Designing a nanobody against a Mucilaginibacter YciI family protein

The target is a YciI family protein from Mucilaginibacter, or possibly one domain of it. The site comprises an acidic helix, a neighbouring strand and the loop near the N-terminus.

Target sequence: MTPVSAYKEPHHVMLVFEEKETVNPQHTCINERVNYYENLKNRGKVLLSGNFWNQAHDFIIVYVSSDTELEQIIDNDPAVRNNLLELVKAMPF

Starting nanobody: QVQLVESGGGLVRTGGSLRLSCAASGSSDNRYIFKWYRQAPGLQREWIATIGRSKIIWYASSVEGRFTGSRENEETVYLYLNNLEPEDTAVYYCEVTIVDTDDTYWGQGTQVTVSS

Numbering runs sequentially along each chain, without an antibody scheme. Initially, the nanobody's CDR1 and CDR3 meet the target helix around E71 and D75, while CDR2 reaches from that helix to the strand at L87 to A90. All structures are predicted, and every binding outcome is computed from them rather than measured. Mutations are always in the nanobody, and each design is compared with the current lead, the best so far.

Design 1 combines T50→M/R53→M/D102→N. In CDR2, T50 hydrogen-bonds to target D67 and R53 forms a salt bridge with D75; in CDR3, D102 hydrogen-bonds to target Q72. The combination is predicted to be damaging, and no reliable binding mode emerges. Methionine can replace neither polar bond to the acidic helix, which may explain this, although the three effects cannot be separated.

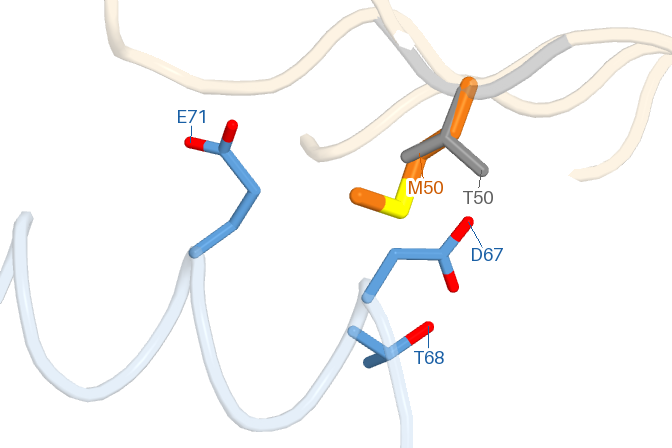
T50→M, overlaid on the earlier pose, with the old side chain in gray, the new one in orange and target D67, T68 and E71 in blue. Only one of the repeated predictions is pictured each time, with dashes for its possible hydrogen bonds; some don't hold up in repeat predictions, and the text doesn't count them.

Design 2 makes I33→Q in CDR1, where the isoleucine rests against target E71. The prediction is a damaging change that leaves the nanobody's placement uncertain. A flexible, polar glutamine may be a poor substitute for a compact hydrocarbon against this part of the helix.

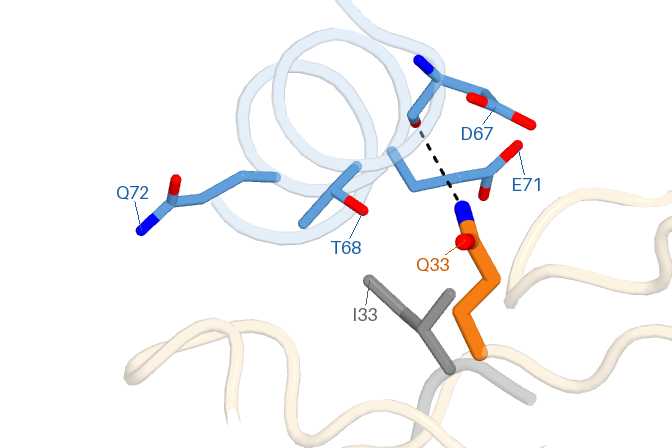
I33→Q beside target D67, T68, E71 and Q72.

Design 3 adds a methylene group in CDR3 with V99→I, at a residue touching target D75. This is predicted to be advantageous and becomes the current lead. I99 keeps that contact and gains a backbone hydrogen bond to target Q72, while nanobody I33 now reaches T68. The slightly longer side chain probably seats the loop better on the helix.

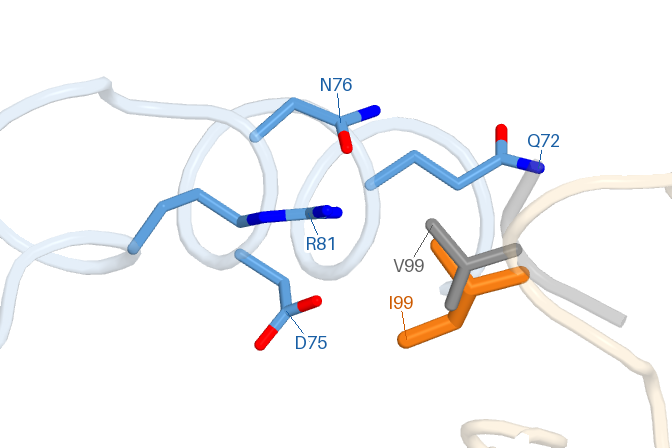
V99→I near target Q72, D75, N76 and R81.

Design 4 introduces I33→F, where the isoleucine now contacts target T68 and E71. The model finds this severely damaging and cannot place the nanobody with confidence. Taken with the glutamine result, it suggests that being hydrophobic is not enough: the space seems to call for a small aliphatic group.

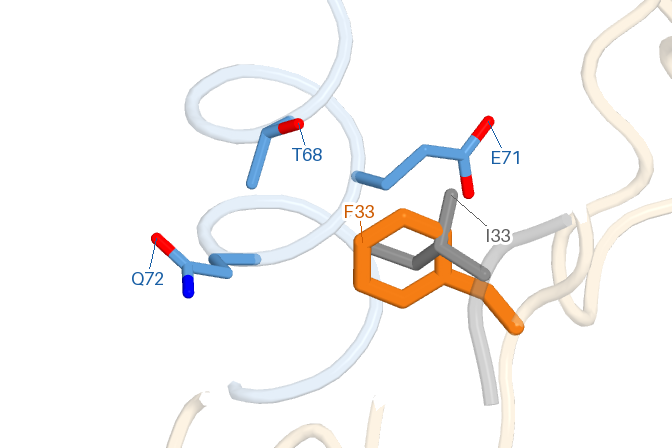
I33→F beside target T68, E71 and Q72.

Design 5 is S54→R in CDR2, replacing a serine that touches target L87. It is predicted to be strongly advantageous and takes over as the current lead. R54 lies against target I74 and L87 and forms a salt bridge with D75. Arginine seems well matched here, offering an aliphatic stem to the hydrophobic pair and a positive tip to the acid. The pose also shifts: nanobody R53 gains a backbone hydrogen bond to E71, R31 escapes the like charge of target R81, and the hydrogen bonds from K35 to target T68 and from T50 to D67 disappear.

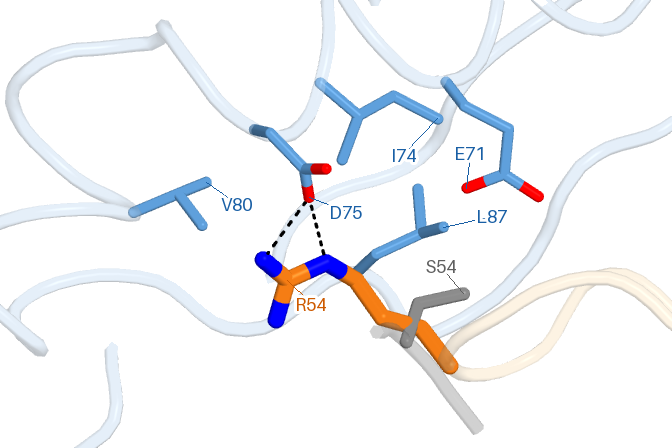
S54→R among target E71, I74, D75, V80 and L87.

Design 6 removes a CDR3 side chain with T97→G; the threonine only grazes target T68. Its removal is predicted to be damaging. G97 makes no persistent contact, and nanobody I33 loses T68 and E71, although K35 and I56 gain contacts. Threonine may support its neighbours or stiffen the base of the loop in a way glycine cannot.

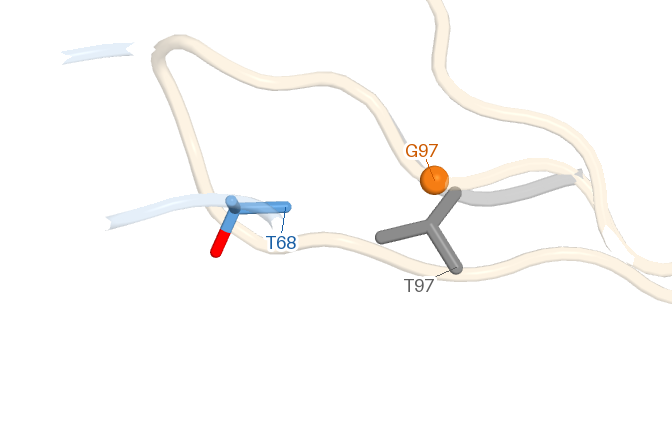
T97→G opposite target T68.

Design 7 tries I99→F. In the current lead, I99 lies against target E71 and Q72, with its backbone bonded to Q72. A severely damaging effect is predicted, with no dependable pose. Since the small step up from valine helped, the likely problem is that a rigid ring exceeds the room beside the helix.

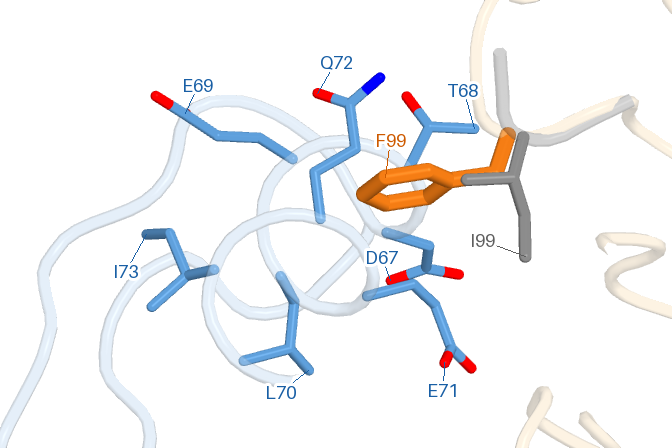
I99→F, overlaid on the earlier pose, along target residues D67 to I73.

Design 8 places a side chain in CDR2 through G52→T, where the glycine just brushes target E71. This is predicted to be severely damaging, and the complex is no longer modelled convincingly. Threonine may crowd the helix, or the loop may need a backbone conformation that glycine adopts more easily.

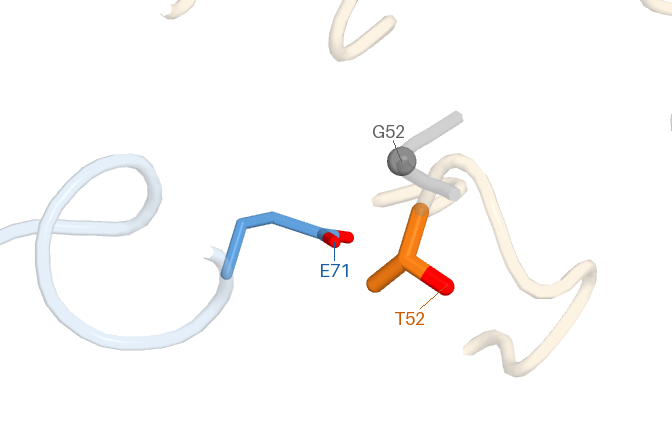
G52→T next to target E71.

Design 9 makes W58→F in CDR2. The tryptophan contacts target P10, V13, L70 and P92 and hydrogen-bonds to the A90 backbone. The smaller ring is predicted to be damaging. F58 still touches P10, L70, A90 and P92, but loses V13 and the hydrogen bond. Both the breadth of the indole and its NH donor probably matter in this hydrophobic patch.

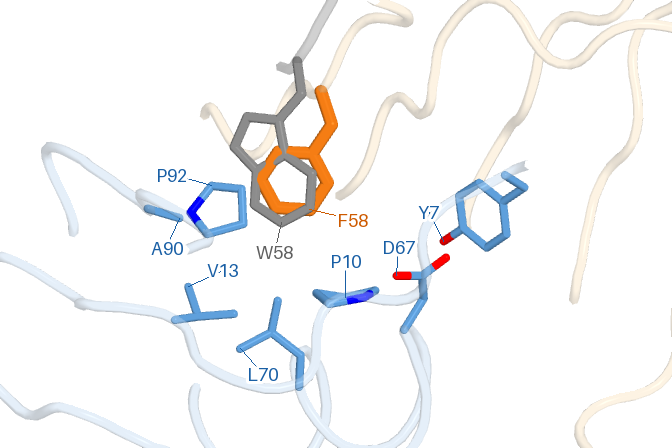
W58→F among target P10, V13, L70, A90 and P92.

Design 10 alters three consecutive CDR2 residues, G52→A/R53→K/R54→E. G52 skims target E71, R53 contacts it, both arginines pair with D75, and R54 also covers I74 and L87. Together the mutations are predicted to be severely damaging, yielding no trustworthy pose. Reversing a charge beside D75 is one plausible cause, but the other changes could contribute.

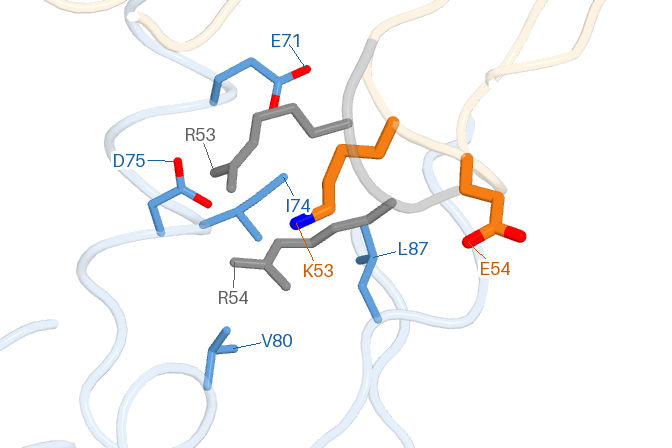
R53→K and R54→E, overlaid on the earlier pose, near target E71, I74, D75 and L87.

Design 11 isolates R54→E, again replacing the arginine that spans target I74, L87 and D75. Alone, it too is predicted to be severely damaging. E54 makes no lasting contact, and nanobody I99 loses its packing against Q72. R53 picks up I74, L87 and a salt bridge with E71, without making up the loss. Repulsion from D75 probably keeps the glutamate away.

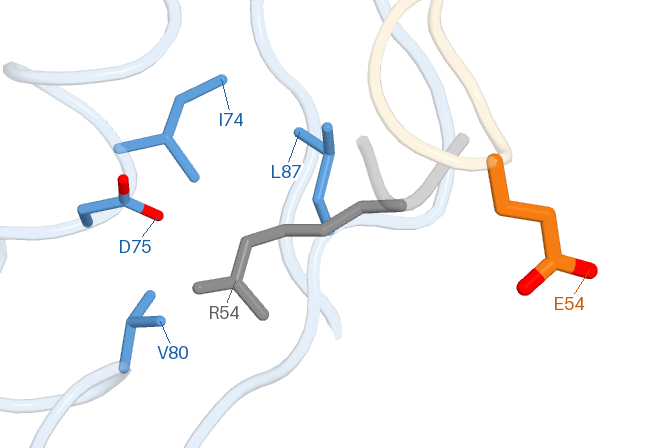
R54→E near target I74, D75, V80 and L87.

Design 12 exchanges a branched CDR2 residue for a linear one with I56→M, where the isoleucine touches target L70. The exchange is predicted to be damaging. Yet M56 reaches further, contacting L70, E71, I74, L87 and A90, while nanobody W58 loses V13. The contacts offer no clear explanation, though methionine may unsettle the tryptophan.

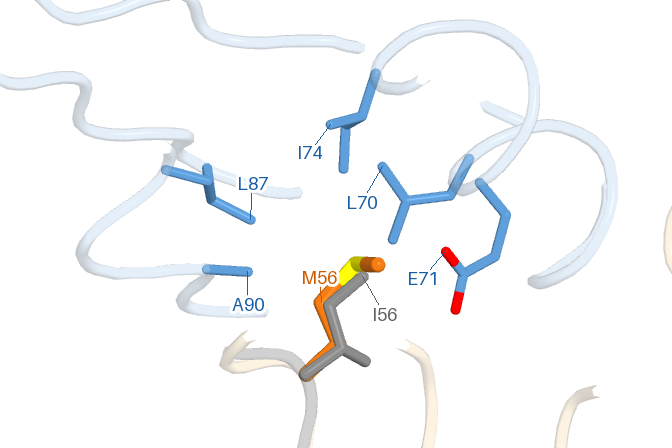
I56→M among target L70, E71, I74, L87 and A90.

Design 13 carries I99→T, at the CDR3 residue lying against target E71 and Q72. Here the computed effect is damaging. T99 retains the backbone hydrogen bond to Q72 but loses both packing contacts. Branching alone therefore seems insufficient; the position appears to need isoleucine's nonpolar reach, without phenylalanine's bulk.

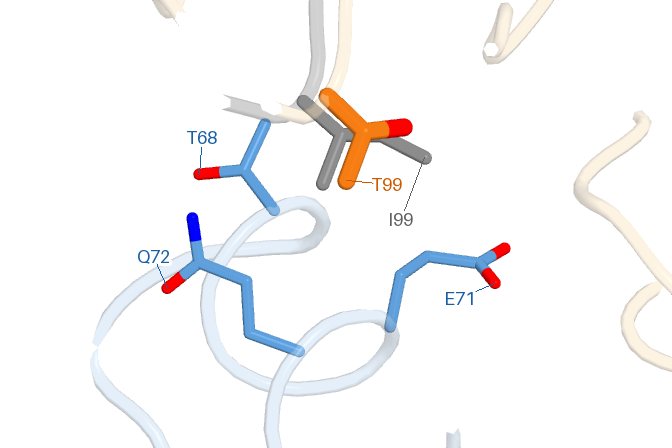
I99→T beside target T68, E71 and Q72.

Design 14 changes all three CDRs with R31→E/W58→M/I99→Y. R31 pairs with target D75, W58 fills the patch around L70 and bonds to A90, and I99 meets E71 and Q72. The set is predicted to be severely damaging. In a shifted pose, E31 has no stable contact, M58 keeps only L70, A90 and P92, and Y99 touches T68, E71 and Q72 without the backbone bond. Nanobody R54 also loses L87. Each mutation removes a polar interaction, so none can be singled out.

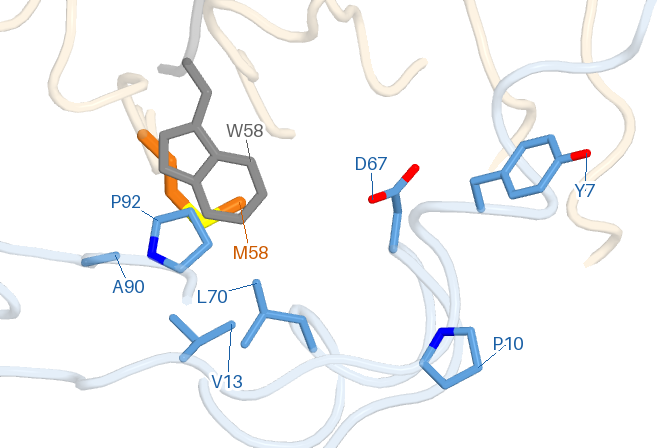
W58→M among target P10, V13, L70, A90 and P92.

Design 15 combines I33→V/K55→V/Y59→H. I33 contacts target D67, T68 and E71; in CDR2, K55 lies along L87 and V88, and Y59 has no regular partner. The trio is predicted to be advantageous, and all three pass into the current lead. V55 extends its contacts to K89, V33 keeps only E71, H59 remains unengaged, and nanobody I99 loses its packing against Q72. Valine may suit the strand better than a lysine near target K89, but the gain belongs to the combination.

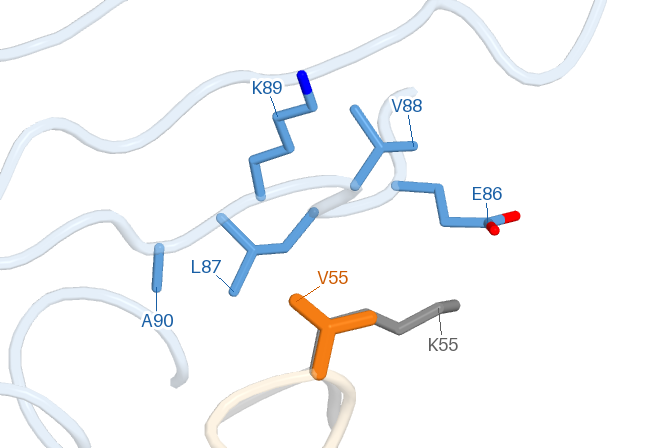
K55→V along target residues E86 to A90.

Design 16 reverses a CDR2 charge with R53→E. The arginine pairs with target D75 and meets E71 through packing and a backbone hydrogen bond. The reversal is predicted to be severely damaging. The backbone bond survives, but E53 sits close to both acids, so repulsion is the likely cause. Losses spread further: nanobody R31 no longer packs against D75, K35 loses its salt bridge with E9, and W58 loses P10.

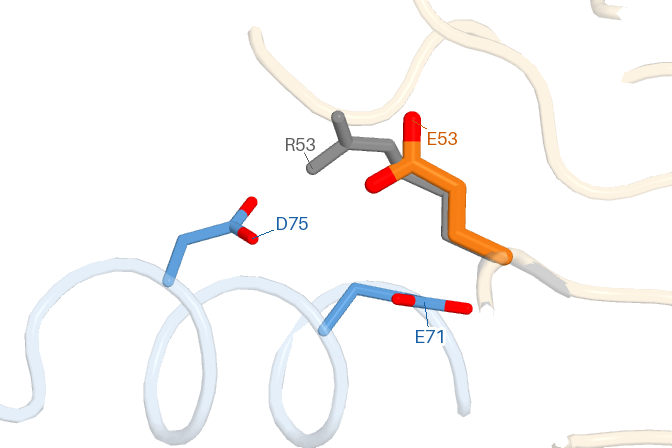
R53→E facing target E71 and D75.

Design 17 brings together R31→K/G52→I/I56→V, at residues that respectively pair with target D75, graze E71 and touch L70. The model rates this as severely damaging and gives no credible docking arrangement. Given the threonine result, bulk at position 52 is the leading suspect, though the two conservative changes are untested alone.

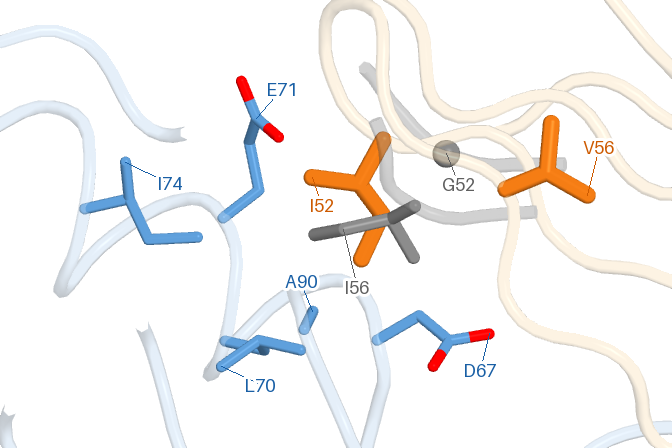
G52→I and I56→V near target L70, E71, I74 and A90.

Design 18 makes W58→Q, replacing the ring that contacts target P10, V13, L70 and P92 and bonds to the A90 backbone. The result is predicted to be severely damaging, with no well-defined pose. Glutamine can donate a hydrogen bond but offers little nonpolar surface. As phenylalanine does less harm, covering this patch probably matters more than having a donor.

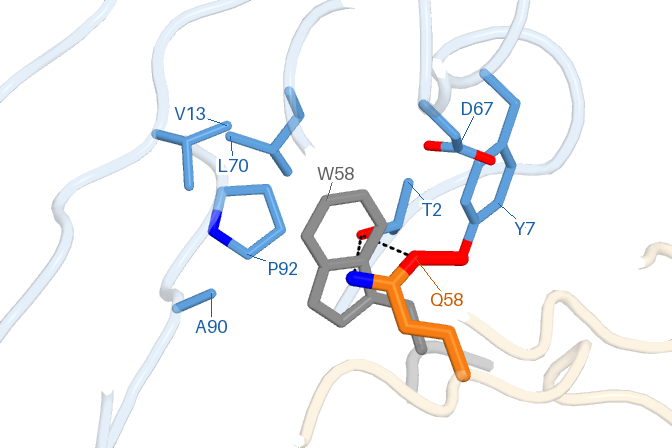
W58→Q among target Y7, V13, L70, A90 and P92.

The best overall is design 15, which carries I33→V/S54→R/K55→V/Y59→H/V99→I. It is predicted to bind far better than the starting nanobody, with a confidently modelled interface.

Final nanobody: QVQLVESGGGLVRTGGSLRLSCAASGSSDNRYVFKWYRQAPGLQREWIATIGRRVIIWHASSVEGRFTGSRENEETVYLYLNNLEPEDTAVYYCEVTIIDTDDTYWGQGTQVTVSS

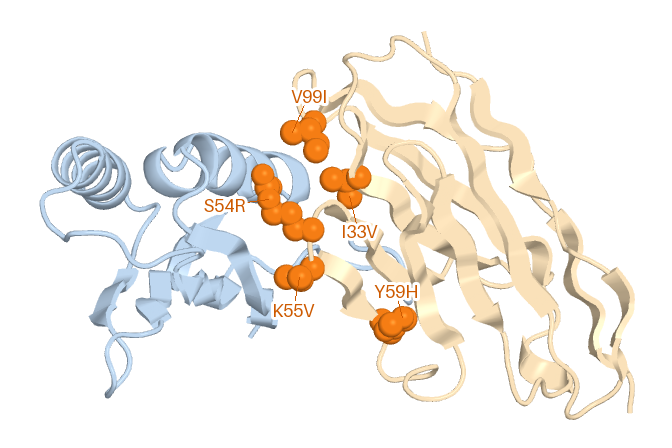
The final complex, with the target in pale blue, the nanobody in pale orange and side chains that differ from the start as orange spheres.

For this target, the predictions favor positive charge facing the acidic helix, flanked by closely fitted hydrophobic groups. Nanobody R31, R53 and R54 converge on target D75, with R54 also covering I74 and L87, while K35 pairs with E9 and D67. Tryptophan is preferred at 58, where it covers the patch around target L70 and bonds to the A90 backbone. Isoleucine is the best residue tried at 99 and is preferred to methionine at 56. Position 33 suits a small aliphatic residue, and valine at 55 lies well along the strand, although both valines were tested only in combination. G52 and T97 are worth keeping despite their slight contacts. The predictions argue against acids at 53 or 54, added bulk at 52, aromatic rings or polar substitutes at 33 and 99, and smaller replacements for W58.